The target was an HPt domain-containing protein.

Target sequence: MSISGSSAGDGSANGVCLPASGDPEDEQQDDSRETVLDLSVLRELEEELGGSGVAHNFARDYISIWEKRFRYLERSVEDNDPDAAMDAALSLKNSALMVGATRLAKLAIEVQRLVKCGDLAGVQQLLPAVARAGALTVRELKLGYLPPDS

Starting minibinder sequence: MSEIKEQAEELYFVLKPFKKKKPSEIEDFKFEVRKGGKVLMEFIIDGKHLKFKNGNSEYEKDIDSMKSEKKFNKFIKFAIASIEIVIDKLN

The predicted pose of the binder on its target:
């Protein structure tokens, strides 16, 4: 336990942070005004599934789990648990990509980067933006994608 | 309750490698997540027939109609995402 603070005073030992993957398929945007919900993603899913019913049910499931997933991320940061934070970020990213929640997906990718860098304080600073993007995603799914009476 | 979660987690782990496979590489496969006698989730590949059930959602398709590896992989990602929601609801 005495290793971390006293020996080198070097905060950069495992702190070398790579860019947000360098993955060419990542459509990175530095602007937090990224589109909230890209409905073309769900329309493409409907075509692949042969109808809208299964895609609608997936969107309803996404809505129902959003707050629990956000709270899990929030708790992982509070508990200083980087493994849980990474699990939470992956869940947010993958489901956001599946429904076309582009703004939230970009934020989840940034959370992954910060966790990989050991920067949970940076994750904590992003939580309000994550919460807002998720809430807006849920609202746009309810009002702009799902039928009102089903 | 942990029984449902354990079954869903097992299905999740079995399906993850399918994301990187061609449809021709997939062997017959059947997995059910049950609560008592009730089937809550189901993933079946039986010859050329694919079925995924998640609660009241059912998807069925002939694998031959998935003419691109990309279509198959996208469906597998969808199934995995659906299973993950079930797991997270049980946490």
């Amino acid at each position: 336990m005495s290793i971390s603070g006293s020996s080198a005073g070097d905060g950069s030992a495992n702190g070398v942070c790579l860019p947000a993957s360098g993955d060419p398929e990542d459509e990175q945007q530095d602007d937090s005004r990224e589109t909230v919900l890209d409905l073309s993603v769900l329309r493409e899913l409907e075509e692949e599934l042969g109808g809208s019913g299964v895609a609608h049910n997936f969107a309803r499931d996404y809505i129902s789990i959003w707050e629990k997933r956000f709270r899990y991320l929030e708790r992982s940061v509070e508990d200083n648990d980087p493994d849980a934070a990474m699990d939470a970020a992956l869940s947010l990213k993958n489901s956001a990509l599946m429904v076309g929640a582009t703004r939230l997906a970009k934020l989840a990718i940034e959370v992954q980067r910060l966790v990989k860098c050991g920067d949970l304080a940076g994750v904590q600073q992003l939580l309000p933006a994550v919460a807002r993007a998720g809430a807006l995603t849920v609202r746009e799914l309810k009002l702009g994608y799902l039928p009102p009476d089903s | 309750m942990s029984e449902i979660k354990e079954q869903a987690e097992e299905l999740y782990f079995v399906l993850k490698p399918f994301k990187k496979k061609k449809p021709s590489e997939i062997e017959d496969f059947k997995f059910e997540v049950r609560k008592g006698g009730k089937v809550l989730m189901e993933f079946i590949i039986d010859g050329k027939h694919l079925k995924f059930k998640n609660g009241n959602s059912e998807y069925e398709k002939d694998i031959d109609s998935m003419k691109s590896e990309k279509k198959f992989n996208k469906f597998i990602k969808f199934a995995i995402a659906s299973i993950e929601i079930v797991i997270d609801k049980l946490n």

No experiment backs the structures or binding outcomes described here; all are computed predictions.

The first step, F52L/S57K/K89E, made predicted binding much weaker. The binder's Lys89 had formed a salt bridge with target Asp61 and touched Ser64, Ile65 and Lys68; glutamate lost these contacts and set a like charge beside Asp61. Binder Lys57 gained its own salt bridge to Asp61 but gave up serine's contact with target Val54 and hydrogen bond to Asn57. Position 52 made no steady contact either way. No single edit could be blamed, and the start remained the working design.

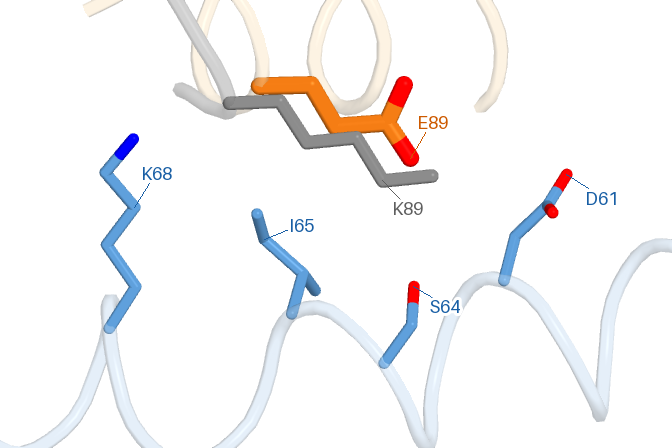
K89E is shown near target Asp61, Ser64, Ile65 and Lys68, with the old side chain gray, the new one orange and target residues blue. These views use one predicted model apiece and draw its polar contacts as dashes; the description keeps to bonds found in a majority of the models.

With E58K/I85L/K89Q, computed binding fell sharply. Ile85, on the binder's second helix, had rested against target Phe58, Asp61 and Ile65. Leucine, which branches farther from the backbone, no longer reached Ile65, suggesting that shape mattered as well as hydrophobicity. Binder Gln89 lost the links to Asp61 and Ser64, while position 58 only grazed target Val54 before and after.

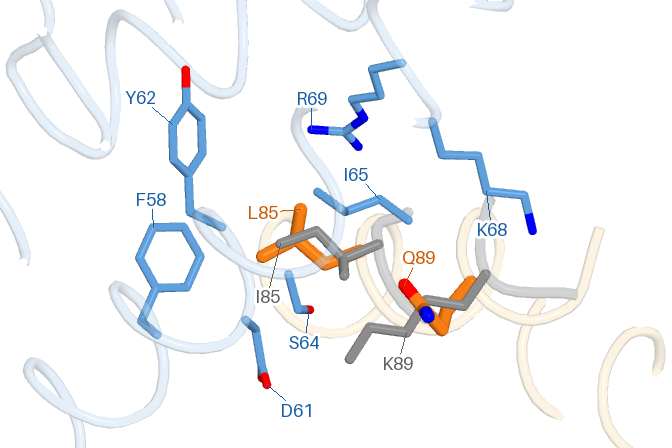
I85L and K89Q are shown with target Phe58, Asp61, Ser64 and Ile65.

F75Y/D88N was predicted to diminish binding greatly. The binder's Phe75 had leaned on target Leu49, whereas the more polar tyrosine lay against Glu48. Binder Asn88 kept aspartate's contacts with target Ile65 and Lys68 but, lacking a charge, lost the salt bridge to Arg69. Either loss could have contributed.

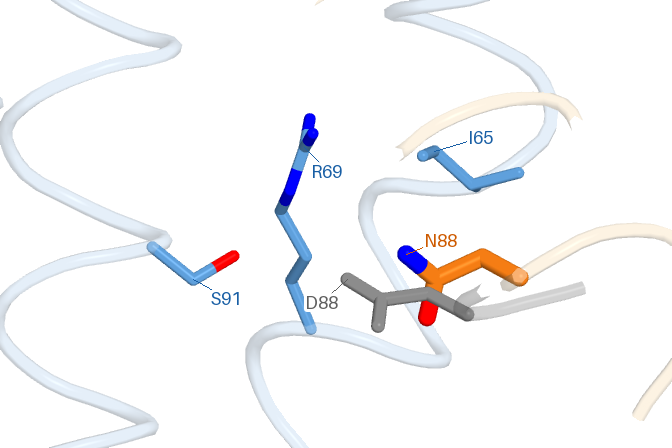
D88N is shown with target Ile65, Arg69 and Ser91.

Predicted binding was also far weaker after E58D/F78Y/I85M. The binder's Phe78 had sat in a hydrophobic patch formed by target Leu45, Leu49, Val54, Phe58 and Met98. Tyrosine kept these neighbors and added a hydrogen bond to the Val54 backbone. Binder Met85 additionally reached target Tyr62, and Asp58 lost only a marginal contact. The contacts did not explain the drop, though burying a hydroxyl and immobilizing a flexible methionine can both carry costs.

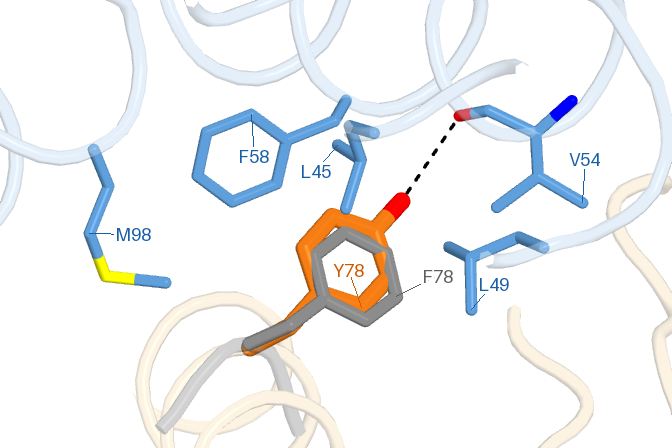
F78Y is shown among target Leu45, Leu49, Val54, Phe58 and Met98.

The next step, S57I/I85Y, sent computed binding steeply down. On the binder's fourth strand, Ile57 extended to target Phe58 but could not keep serine's hydrogen bond to Asn57. Binder Tyr85 lost touch with Phe58, and elsewhere Phe75 parted from target Leu49. The bulkier side chains may have disturbed the fit of the helix.

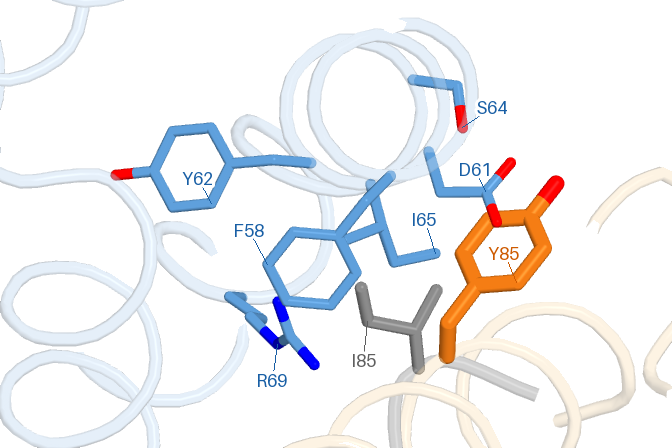
I85Y is shown with target Phe58, Asp61, Tyr62 and Ile65.

F78Y/K89D left predicted binding much weaker. This time the binder's Tyr78 made no hydrogen bond to target Val54 and lost Met98. Binder Asp89 retained only the backbone hydrogen bond with target Lys68, dropping lysine's contacts with Asp61, Ser64 and Ile65. Since both sites lost contacts, their effects could not be separated.

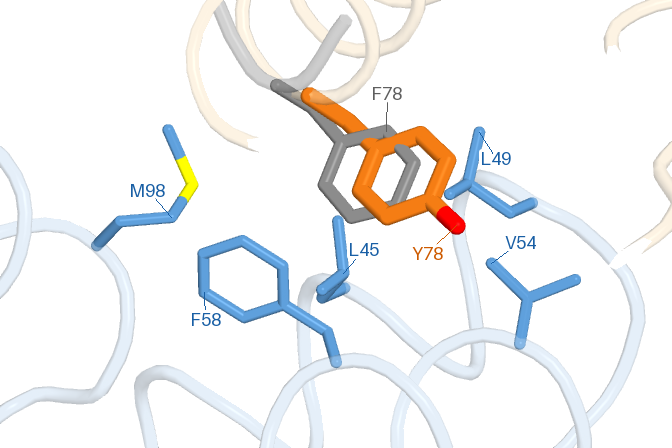
F78Y is shown with target Leu45, Leu49, Val54, Phe58 and Met98.

Computed binding dropped a long way with I85V/K89N/N91Y. Valine is a carbon smaller than isoleucine, and at binder position 85 it touched only target Asp61, leaving Phe58 and Ile65. Binder Asn89 kept just its contact with Ile65, while Tyr91 preserved the backbone hydrogen bond to target Lys68. Thinner packing along the helix was a plausible cause.

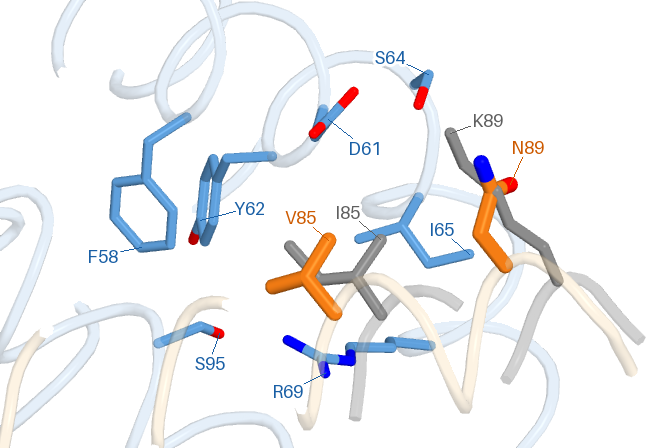
I85V and K89N are shown with target Phe58, Asp61, Ser64 and Ile65.

For F78L/I85M, the prediction was a large loss of binding. Binder Leu78 still met target Phe58 and Met98 but no longer Leu45, Leu49 or Val54, suggesting that it filled the patch less well than a broad aromatic ring. Binder Met85 again added target Tyr62, yet the pair fared poorly.

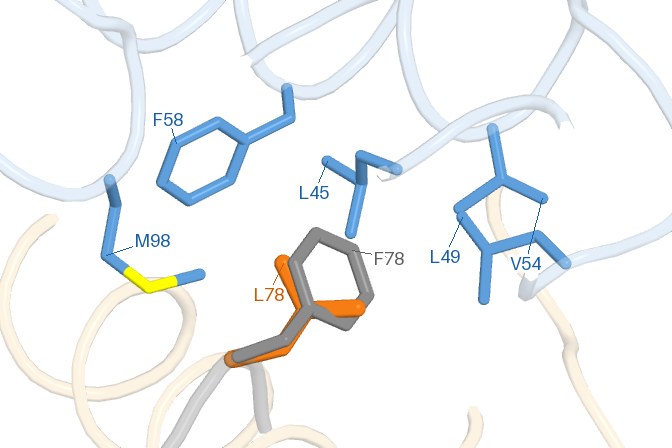
F78L is shown with target Leu45, Leu49, Val54, Phe58 and Met98.

S82R/D88H/N91F made predicted binding far weaker. The edited binder could not be placed reliably on the target, so its contacts were unknown. Arginine put a long, charged side chain where binder Ser82 had just brushed target Phe58, and histidine removed the acid that had paired with target Arg69. Either might have upset the fit, as might phenylalanine at the binder's tip. The working design was still the starting sequence.

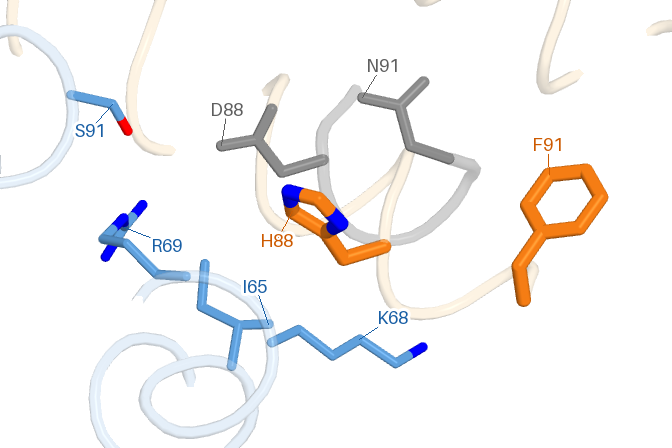
D88H and N91F are shown with target Ile65, Lys68 and Arg69.

With Y12R/D64L/K89E, predicted binding was stronger, and this became the working design. The contacts offered no clear reason. Binder positions 12 and 64, in the first helix and a loop, had no steady target contact before or after. Binder Glu89 kept target Ile65 and Lys68 but lost Ser64 and traded the Asp61 salt bridge for a like-charge approach. K89E had also appeared in the first step, so its companions evidently mattered, perhaps through the binder's own fold. The lysine's salt bridge, at least, was dispensable here.

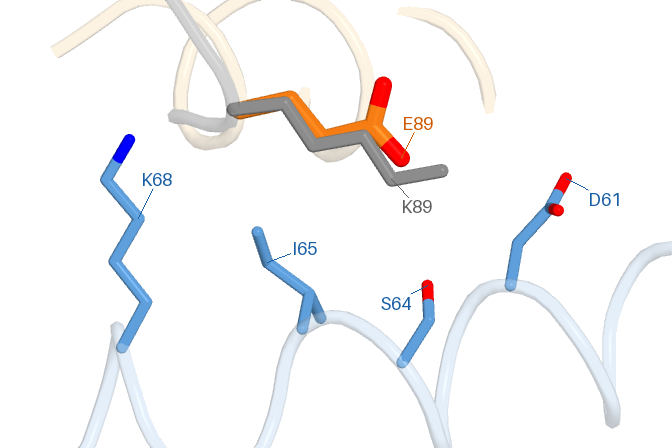
K89E is shown with target Asp61, Ser64, Ile65 and Lys68.

Against this new working design, M41I/S57K was predicted to diminish binding. Binder Lys57 again formed a salt bridge with target Asp61 at the expense of the Val54 contact and the Asn57 hydrogen bond. Binder Tyr59 shifted from target Leu49 to Val54, and position 41 stayed out of steady contact. The small serine may have let this strand sit better.

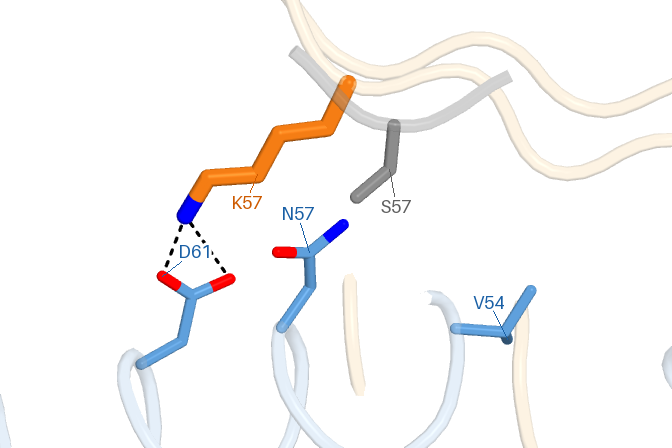
S57K is shown with target Val54, Asn57 and Asp61.

Computed binding went down with E42S/F78L. In the working design, binder Phe78 touched target Leu45, Leu49, Val54 and Phe58; leucine exchanged Leu49 for Met98. Binder Ser57 also slipped off Val54, while position 42 had no lasting target contact. As before, leucine seemed an imperfect substitute for the ring, although it was not tested alone.

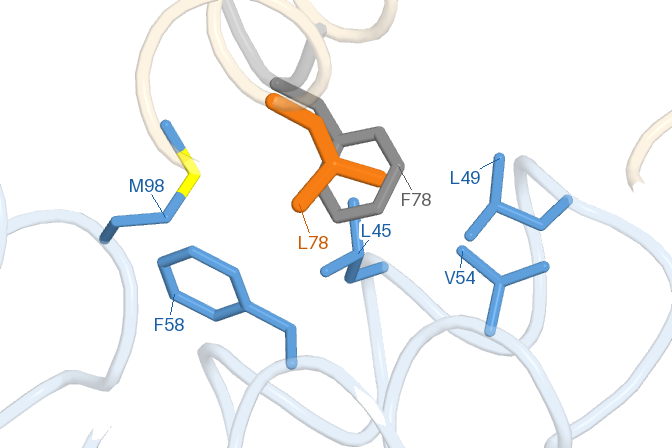
F78L is shown amid target Leu45, Leu49, Val54, Phe58 and Met98.

F78L/D88A weakened predicted binding severely. Binder Leu78 now missed target Val54 while gaining Met98. Binder Ala88 kept only Ile65, losing the Arg69 salt bridge and the hydrogen bonds with target Lys68 and Ser91. The fall was larger than with E42S/F78L, consistent with an important role for the aspartate.

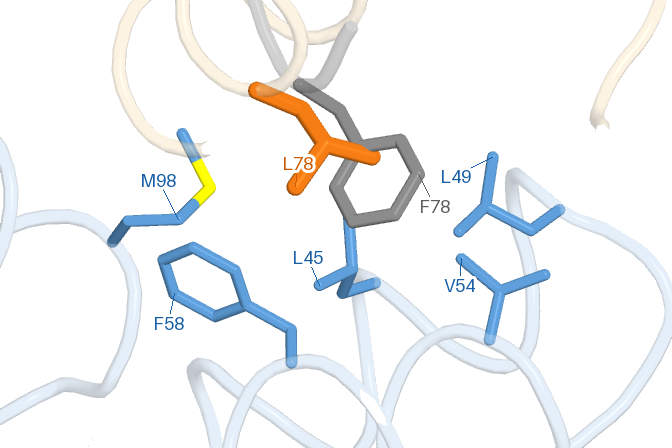
F78L is shown beside target Leu45, Leu49, Val54, Phe58 and Met98.

After K61M/F78Q/I85L, computed binding was far lower, and no trustworthy bound arrangement emerged. Binder Lys61 had only skimmed target Glu48, but Phe78 and Ile85 had both rested on target Phe58. A polar glutamine facing the hydrophobic patch, together with a reshaped side chain at 85, probably undermined the core of the interface.

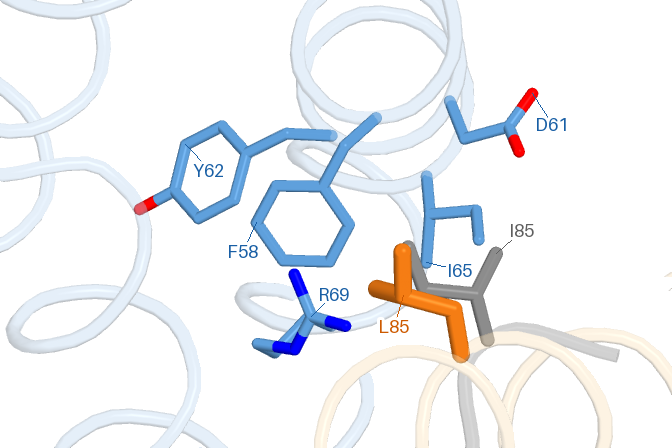
I85L is shown with target Phe58, Asp61, Tyr62 and Ile65.

N54R/E89D was predicted to boost binding and became the working design. Asn54, on the binder's third strand, had hardly reached target Asp61. The longer, positive arginine formed a salt bridge with it, lay against target Asn57 and made a backbone hydrogen bond with that residue. The shorter binder Asp89 no longer crowded Asp61 and hydrogen-bonded to target Ser64. Binder Phe52 and Ser82 also settled against target Val54 and Phe58, respectively, though some contacts were lost, including binder Ser57's hydrogen bond to Asn57. Better charge matching around Asp61 was a plausible explanation, but neither edit was isolated, and Asp89 had earlier fared poorly alongside F78Y.

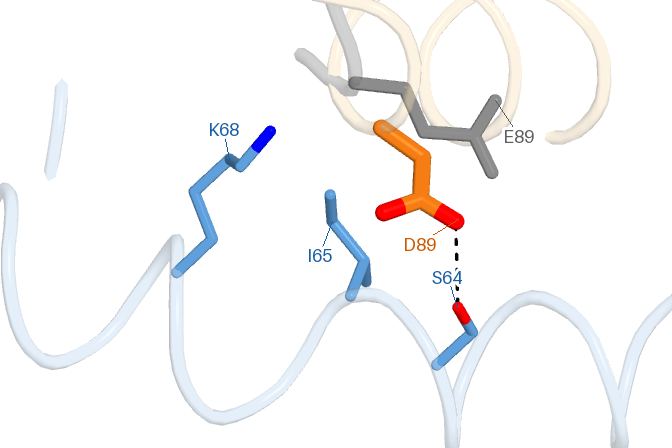
E89D is shown with target Ser64, Ile65 and Lys68.

That design was the best overall, with stronger predicted binding than the start and a confidently modelled interface. Relative to the start, it carried Y12R/N54R/D64L/K89D.

Final sequence: MSEIKEQAEELRFVLKPFKKKKPSEIEDFKFEVRKGGKVLMEFIIDGKHLKFKRGNSEYEKDILSMKSEKKFNKFIKFAIASIEIVIDDLN

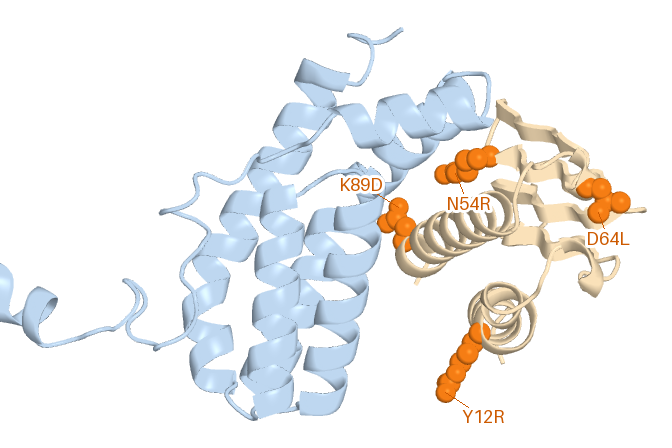
The whole final complex is shown with the target pale blue, the binder pale orange and the side chains that differ from the start as orange spheres.

The predictions favored a hydrophobic core carried by the binder's second helix: phenylalanine at 78 against target Leu45, Val54 and Phe58, isoleucine at 85 against Phe58, Tyr62 and Ile65, and Phe75 beside Tyr59 over target Leu49. Around that core, they favored aspartate at binder position 88 for target Arg69, a small serine at 57 near target Val54, and arginine at 54 to meet target Asp61. Position 89 depended on context, with aspartate reaching target Ser64 in the best design.

Every design that replaced binder Phe78, Ile85, Asp88 or Ser57 had weaker predicted binding, even with conservative substitutions, though these edits always came with others. The predictions thus argued against shrinking the ring at 78 or making it polar, reshaping 85, removing the charge at 88 and enlarging 57, even when the replacement offered a new contact.